The target is a VOC (vicinal oxygen chelate) family protein from Alphaproteobacteria.

Target sequence: MESARPHGIFVWNELNTRDIAGAKAFYAATLGWTFEAMPIEGGADYCIIRHGETRVGGIFVLDGPEFDGVPEHWFSYIAVDDVDARAATVAEAGGAVLRPAFDIAGVGRIAIIRDSRGAVSGWITPAM

Its site combines strands bearing aromatic and aliphatic side chains, including Trp12, Phe60, Phe75, Tyr77 and Ile112, with a short helix at Pro65–Phe67 and several loops. Polar groups come from residues such as Asn16, His73, Arg99 and Arg114.

The binder is a 123-residue nanobody, numbered sequentially, with this starting sequence: DVQLVESGGGLVQPGGSLRLSCAASGFTSSISILGWFRQAPGKEREFIGGIYIILDYIYYAVSVKGRFTISRDNSKNTLYLQMNSLRPEDTAVYYCAALTVLPFSGSNRKMYWGQGTLVTVSS

Structure prediction before any mutation:
Amino acid sequence: MESARPHGIFVWNELNTRDIAGAKAFYAATLGWTFEAMPIEGGADYCIIRHGETRVGGIFVLDGPEFDGVPEHWFSYIAVDDVDARAATVAEAGGAVLRPAFDIAGVGRIAIIRDSRGAVSGWITPAM
Amino acid sequence: DVQLVESGGGLVQPGGSLRLSCAASGFTSSISILGWFRQAPGKEREFIGGIYIILDYIYYAVSVKGRFTISRDNSKNTLYLQMNSLRPEDTAVYYCAALTVLPFSGSNRKMYWGQGTLVTVSS
């Protein structure tokens, strides 16, 4: 039986915040979330968000003066079967490719897409 | 790697205007922020403003808000800084900068810098 490649479904959500401790306290108190530090070579740990046994997302740190003025936000990733092929259809559909597709070793191939109304998301073809 | 080349600096009188350009080339698909910094003589480098690609959002430092405008020409892969109502304290070397961030890594970040272009505001 052949596995279906994920397409058109949300696969990850990332909280973008400059106050990680405050965010953890808020979501632990309101939603019962817990947090797992995942070690990253050469840098600070990546924070994984859990609800029970489910990994529901991660936290990105808005750290540095270059982020002054960037609002706190959530950012979603949608799995697509072939991000290059799907991104090629975006302009004709009234959207824009804000960041062309790029490979991330061990993660997948990602593009940043603005839809026809201005909403932005990440499209990912996951690495096998 | 990302390469950034600034141009458009020069001498201008107080109250004048100047437009800087930054041509980006190389591996630009990983850029999360494309923006401008400046460094006045004897001072630390200061962030002026930029474009946060993830949100398609332009933002400015308080010191230049209302006087400077950032724009981008995606077809030419070029970032612009329009500087109006220039003051002597705006005298600095202006740098284009790009921040690359690897998704899902948390801390794998790299800042790329141009060589800078000098802006002198003087009578």

Every structure and outcome here is computed, and none comes from measurement. Each mutant is made from and compared with the template, meaning the best design so far.

In CDR3, Leu102 grazes the target, while Phe104 rests against target Trp12, Tyr77, Val107 and Ile110. Is the Leu102→Ile + Phe104→Met mutant predicted to bind worse?

Prediction: No, better, and it becomes the template. Ile102 meets target Ile104, while Met104 keeps the ring's partners and adds backbone hydrogen bonds to target Glu14 and Tyr46. Flexible methionine may settle more easily here, though either change could be responsible.

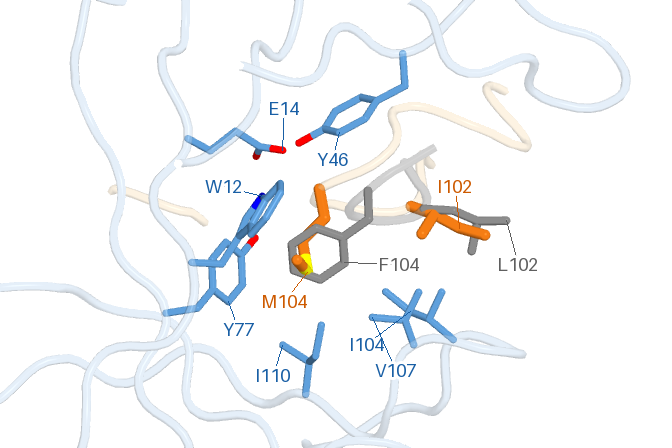
Phe104→Met + Leu102→Ile near target Trp12, Tyr77 and Ile104, with old side chains gray, new ones orange and target residues blue. These views use one predicted model apiece and draw its polar contacts as dashes; the discussion ignores those that don't recur across predictions.

Binder Ser32 hydrogen-bonds to target Arg99, Ser105 makes only glancing contact, and Asn108 has no steady partner. Is Ser32→Asn + Ser105→Lys + Asn108→Val modelled as a stronger or weaker binder than the template?

Prediction: Stronger, and all three changes carry forward. Asn32 keeps the bond, Lys105 lies against target Ile40 and bonds to the Ala105 backbone, and Val108 skims the surface. Binder Ser107 also engages target Gly43 and Ala44, suggesting a better-seated CDR3, although Met104 loses its bond to target Glu14.

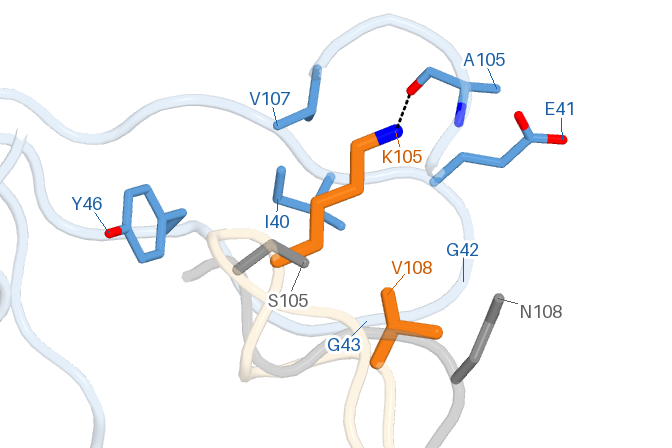
Ser105→Lys + Asn108→Val near target Ile40, Gly43 and Ala105.

Binder Asn32 bonds to target Arg99, Met104 contacts target Trp12, Tyr77 and Val107, and Ser107 holds target Gly43 and Ala44. Is Asn32→Asp + Met104→Gly + Ser107→Gly worth pursuing?

Prediction: No, it binds far worse. Asp32 forms a salt bridge with target Arg99, but neither glycine keeps a steady contact, and binder Lys105 lets go too. Removing two side chains probably leaves a gap and loosens CDR3.

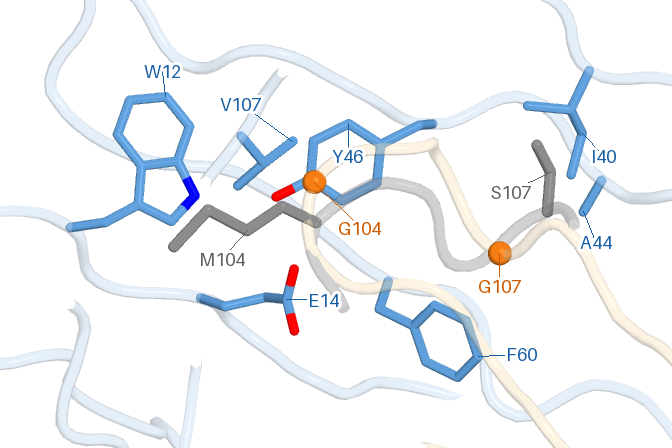
Met104→Gly + Ser107→Gly near target Trp12, Ala44 and Val107.

Binder Tyr52 hydrogen-bonds to target Asn16 amid Phe67, Val70 and His73. Binder Ile102 touches target Ile104, and Ser107 holds the target's Ala44 loop. Is Tyr52→Trp + Ile102→Asp + Ser107→Asn a predicted upgrade?

Prediction: No, it is a large downgrade. Trp52 retains the packing without the Asn16 bond, Asn107 bonds to the target's Asp45 backbone, and several CDR2 contacts disappear. Placing charged Asp102 against a hydrophobic residue may add to the cost.

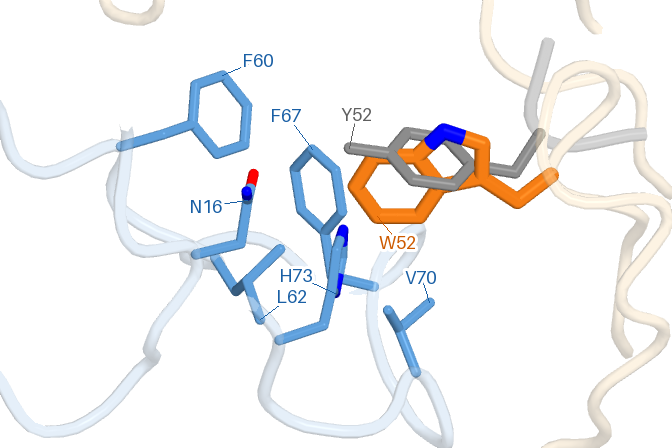
Tyr52→Trp near target Asn16, Phe67 and His73.

Binder Pro103 sits against target Arg99, Ile104 and Ile110, while Val108 brushes the target's Ile40 loop. Is Pro103→Leu + Val108→Ile likely to gain or lose affinity?

Prediction: Likely to lose it. Leu103 moves to target Ile40 and Tyr46, and Ile108 stays peripheral. Backbone bonds to target Glu41 appear, but contacts with Asn16, Ile104 and Trp12 are lost. Proline's rigidity may have been keeping the loop in register.

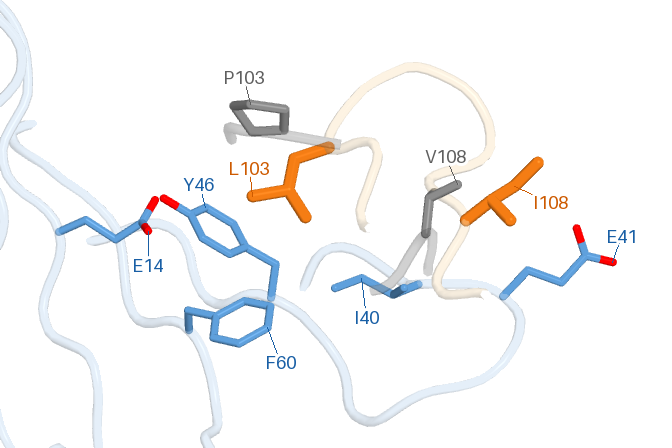
Pro103→Leu + Val108→Ile near target Ile40, Glu41 and Tyr46, with the old binder laid onto the new pose.

Binder Ile31 hardly reaches target Arg99, whereas Arg109 lies on target Phe60 and bonds to the Val61 backbone. Is Ile31→Val + Arg109→Lys expected to enhance or reduce affinity?

Prediction: Expected to reduce it. Val31 remains marginal, and Lys109 trades both of arginine's contacts for a bond to the target's Asp63 backbone. Since the charge is conserved, arginine's flat, hydrogen-bonding tip may be what matters.

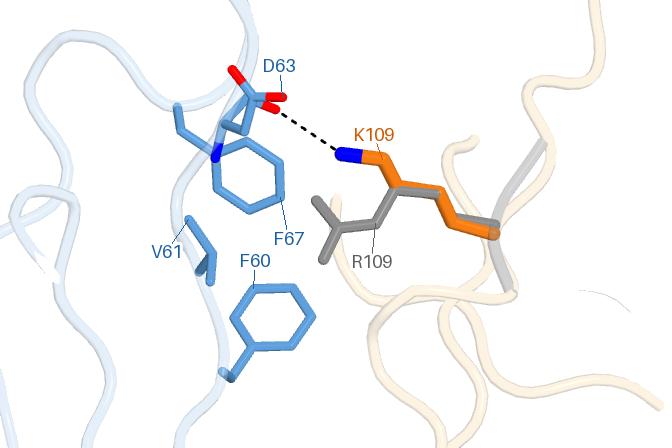
Arg109→Lys near target Phe60, Val61 and Asp63.

Binder Ile53 touches target Leu98, and Pro103 meets target Arg99, Ile104 and Ile110. Is the Ile53→Val + Pro103→Gln mutant predicted to bind worse?

Prediction: Yes, worse. Val53 reaches target Leu98 and Arg99, while Gln103 exchanges proline's packing for a hydrogen bond to target Tyr77. That bond probably cannot repay the lost nonpolar contact and stiffness.

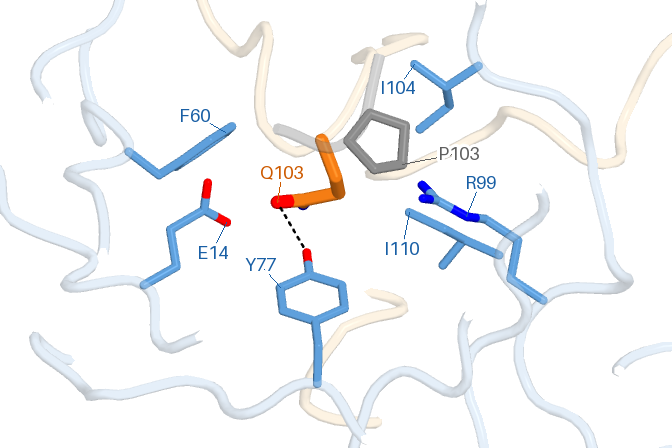
Pro103→Gln near target Tyr77, Ile104 and Ile110.

Binder Asn32 bonds to target Arg99, Ile33 leans on target Glu66 and Phe67, and Met104 occupies the target's Trp12 patch. Is Asn32→Trp + Ile33→Trp + Met104→Arg modelled as a stronger or weaker binder?

Prediction: Much weaker. The mutant cannot be placed reliably on the target, so contacts offer no explanation. Crowding by two tryptophans and a charge in a hydrophobic patch are both plausible causes.

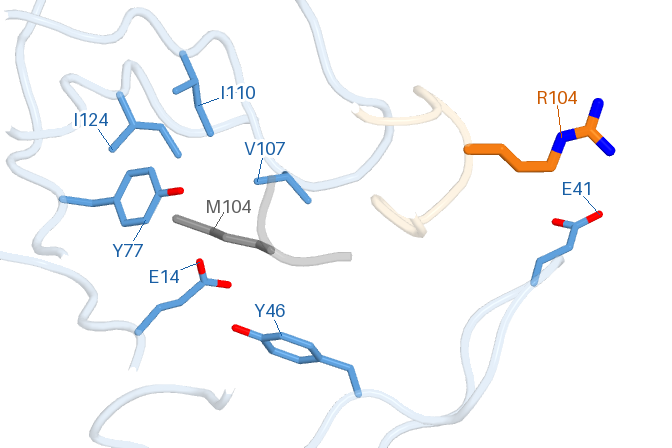
Met104→Arg laid onto the earlier design's pose, near target Glu14, Tyr77 and Val107.

Binder Ser29 bonds through its backbone to target Arg99, which Ser30 only grazes. Binder Tyr59 bonds to the target's Glu66 backbone and covers Asp68–Val70. Is Ser29→Gln + Ser30→Phe + Tyr59→Gln worth pursuing?

Prediction: No, it binds worse. Gln29 keeps its bond and Phe30 reaches target Arg99 and Ile112, but binder Asn32 and Ile54 lose those respective partners. Gln59 bonds to the target backbone without the ring's broad packing. Either disturbance could explain the decline.

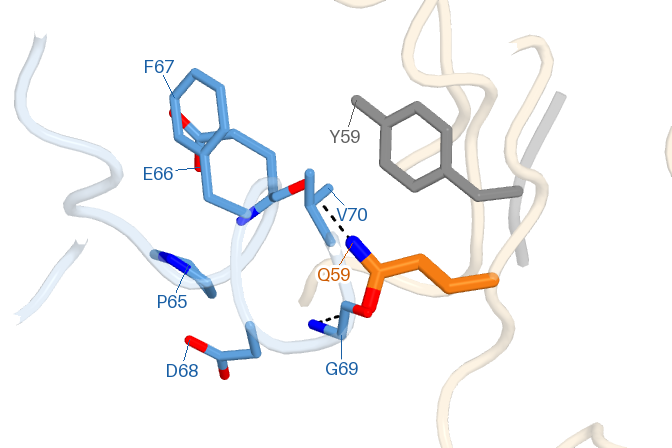
Tyr59→Gln near target Glu66, Gly69 and Val70.

Binder Leu55 rests on target Pro71 and His73, and Pro103 on target Arg99, Ile104 and Ile110. Is Leu55→His + Pro103→Leu a predicted upgrade?

Prediction: No, it is a steep downgrade, and no trustworthy arrangement of the complex emerges. Both mutants carrying Leu103 fare poorly, which casts suspicion on it, but the more polar His55 may also contribute.

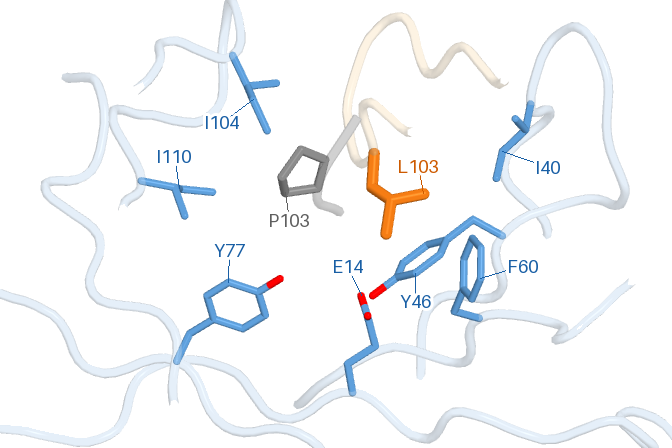
Pro103→Leu near target Tyr46, Ile104 and Ile110.

In CDR2, Ile54 contacts target Phe75 and Ile112. Is the Ile54→Leu mutant likely to gain or lose affinity?

Prediction: Likely to gain it, and this becomes the template. Leu54 keeps both partners, and binder Tyr52 adds a hydrogen bond to target His73. As the only change, leucine earns the credit. Moving the branch point away from the backbone may let CDR2 fit the strands more closely.

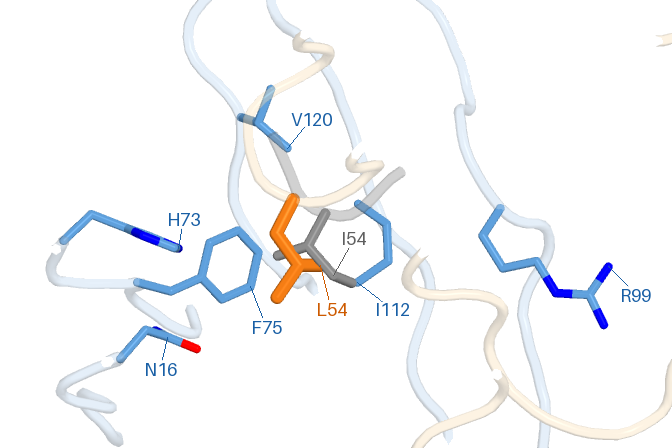
Ile54→Leu near target His73, Phe75 and Ile112.

Binder Tyr52 now bonds to target Asn16 and His73 while nestling against Phe67 and Val70. Is Tyr52→His expected to enhance or reduce affinity?

Prediction: Expected to reduce it sharply. His52 retains only target Val70. The smaller ring apparently can neither fill the space nor reach the partners of tyrosine's hydroxyl.

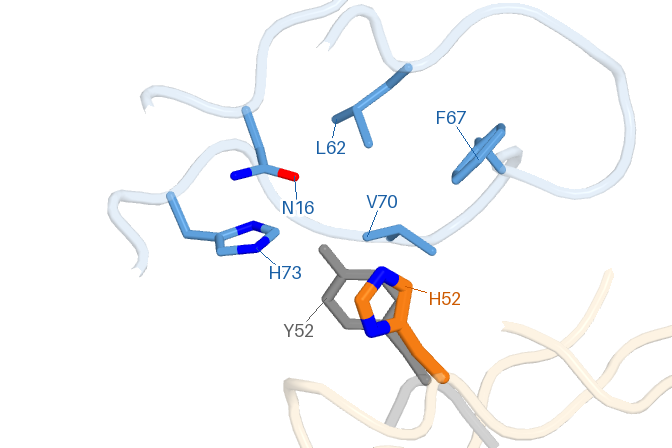
Tyr52→His near target Asn16, Val70 and His73.

Binder Leu99 presses on target Phe67, while Thr28 skims target Arg99 and Gly106 skims target Tyr46 and Phe60. Is Thr28→Phe + Leu99→Asn + Gly106→Phe predicted to bind worse?

Prediction: Yes, far worse. Phe28 stays marginal, Asn99 turns to bond with target Glu66, and Phe106 meets target Ile40. Binder Arg109 also comes off target Phe60. Lost hydrophobic contact and a distorted CDR3 may share the blame.

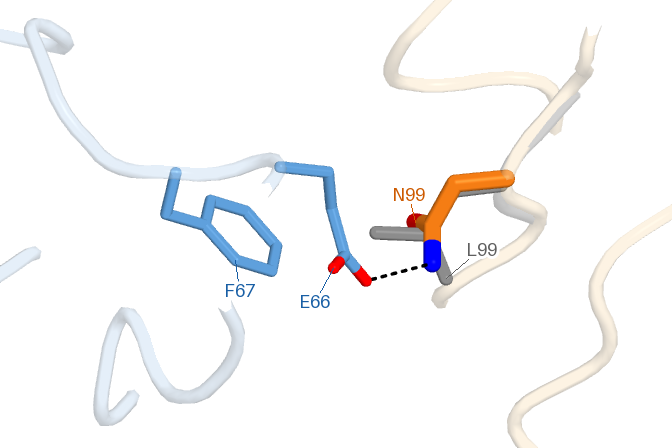
Leu99→Asn near target Glu66 and Phe67.

Binder Asp56 touches target Leu98 and forms a salt bridge with target Arg114, while Pro103 contacts target Ile104 and Ile110. Is Asp56→Ala + Pro103→Ala worth pursuing?

Prediction: No, it binds worse. Ala56 scarcely reaches the target, and Ala103 shifts to target Tyr46. New contacts along the target's Ile40–Gly42 loop seem unable to replace the charge pair and proline's fit.

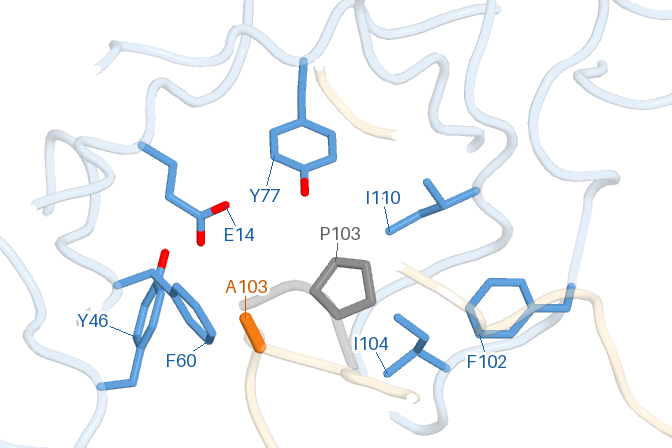
Pro103→Ala near target Tyr46, Ile104 and Ile110.

Binder Tyr52 bonds to target Asn16 and His73, Ile102 touches target Ile104, and Met104 meets target Trp12, Tyr46, Tyr77 and Val107. Is Tyr52→Trp + Ile102→Phe + Met104→Tyr a predicted upgrade?

Prediction: No, it is a downgrade. Phe102 keeps its partner, and Tyr104 gains target Ile110 and Ile124 while leaving Tyr46. Trp52 bonds to target His73 but not Asn16. Every replacement of Tyr52 loses that Asn16 bond, making it a likely factor.

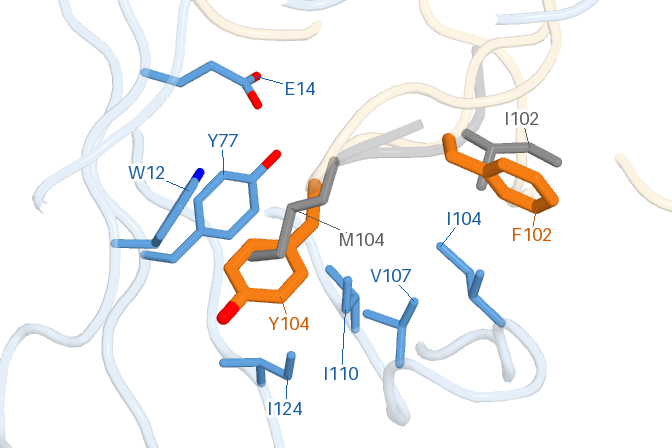
Met104→Tyr + Ile102→Phe near target Trp12, Tyr77 and Ile104.

Binder Asp56 pairs with target Arg114 beside Leu98, and Arg109 engages target Phe60 and Val61. Is Asp56→Glu + Arg109→Tyr likely to gain or lose affinity?

Prediction: Likely to lose a great deal. Glu56 preserves the salt bridge and packing, whereas Tyr109 finds no lasting contact. Losing arginine is therefore the likelier cause, though neither change is tested alone.

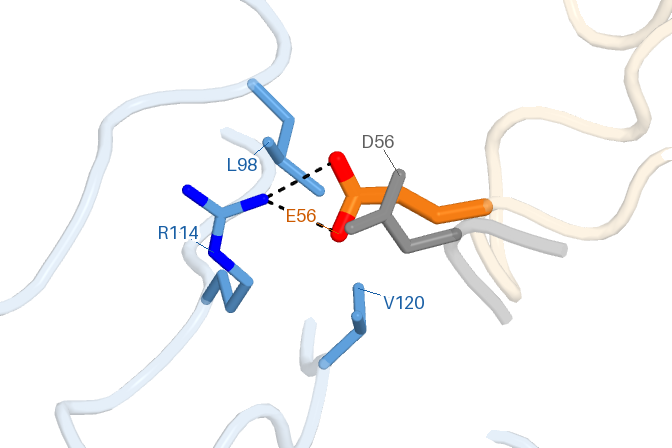
Asp56→Glu near target Leu98, Arg114 and Val120.

The best design overall carries Ser32→Asn + Ile54→Leu + Leu102→Ile + Phe104→Met + Ser105→Lys + Asn108→Val. It is predicted to bind far better than the start, with a confidently modelled interface.

Final sequence: DVQLVESGGGLVQPGGSLRLSCAASGFTSSINILGWFRQAPGKEREFIGGIYILLDYIYYAVSVKGRFTISRDNSKNTLYLQMNSLRPEDTAVYYCAALTVIPMKGSVRKMYWGQGTLVTVSS

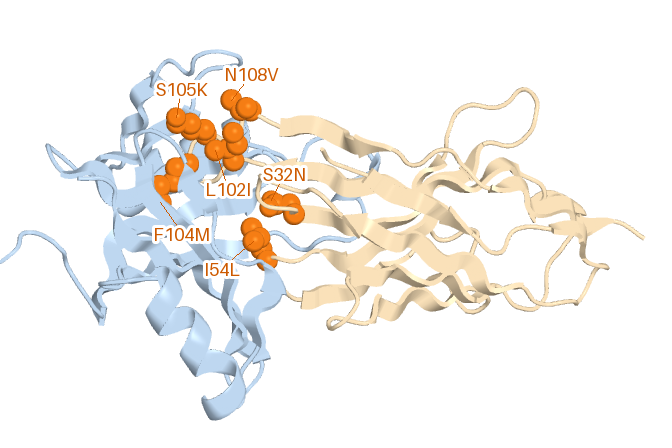
The whole final complex, with the target pale blue, the binder pale orange and side chains that differ from the start as orange spheres.

The predictions favor a CDR2 with tyrosine at 52, bonding to target Asn16 and His73, and leucine at 54, against target Phe75 and Ile112. These preferences rest on single changes. Combined changes also point to nonpolar Leu55, an acid at 56 facing target Arg114, and aromatic Tyr59.

In CDR3, they favor hydrophobic Leu99 and Ile102, rigid Pro103, and flexible, nonpolar Met104 against target Trp12 and Tyr77. Binder Lys105 and Ser107 hold target loops through hydrogen bonds to their backbone, and Arg109 covers target Phe60. The predictions argue against replacing binder Tyr52, Pro103 or Arg109, stripping CDR3 side chains to glycine, putting charge at 102 or 104, and trading established packing for a new hydrogen bond or extra bulk.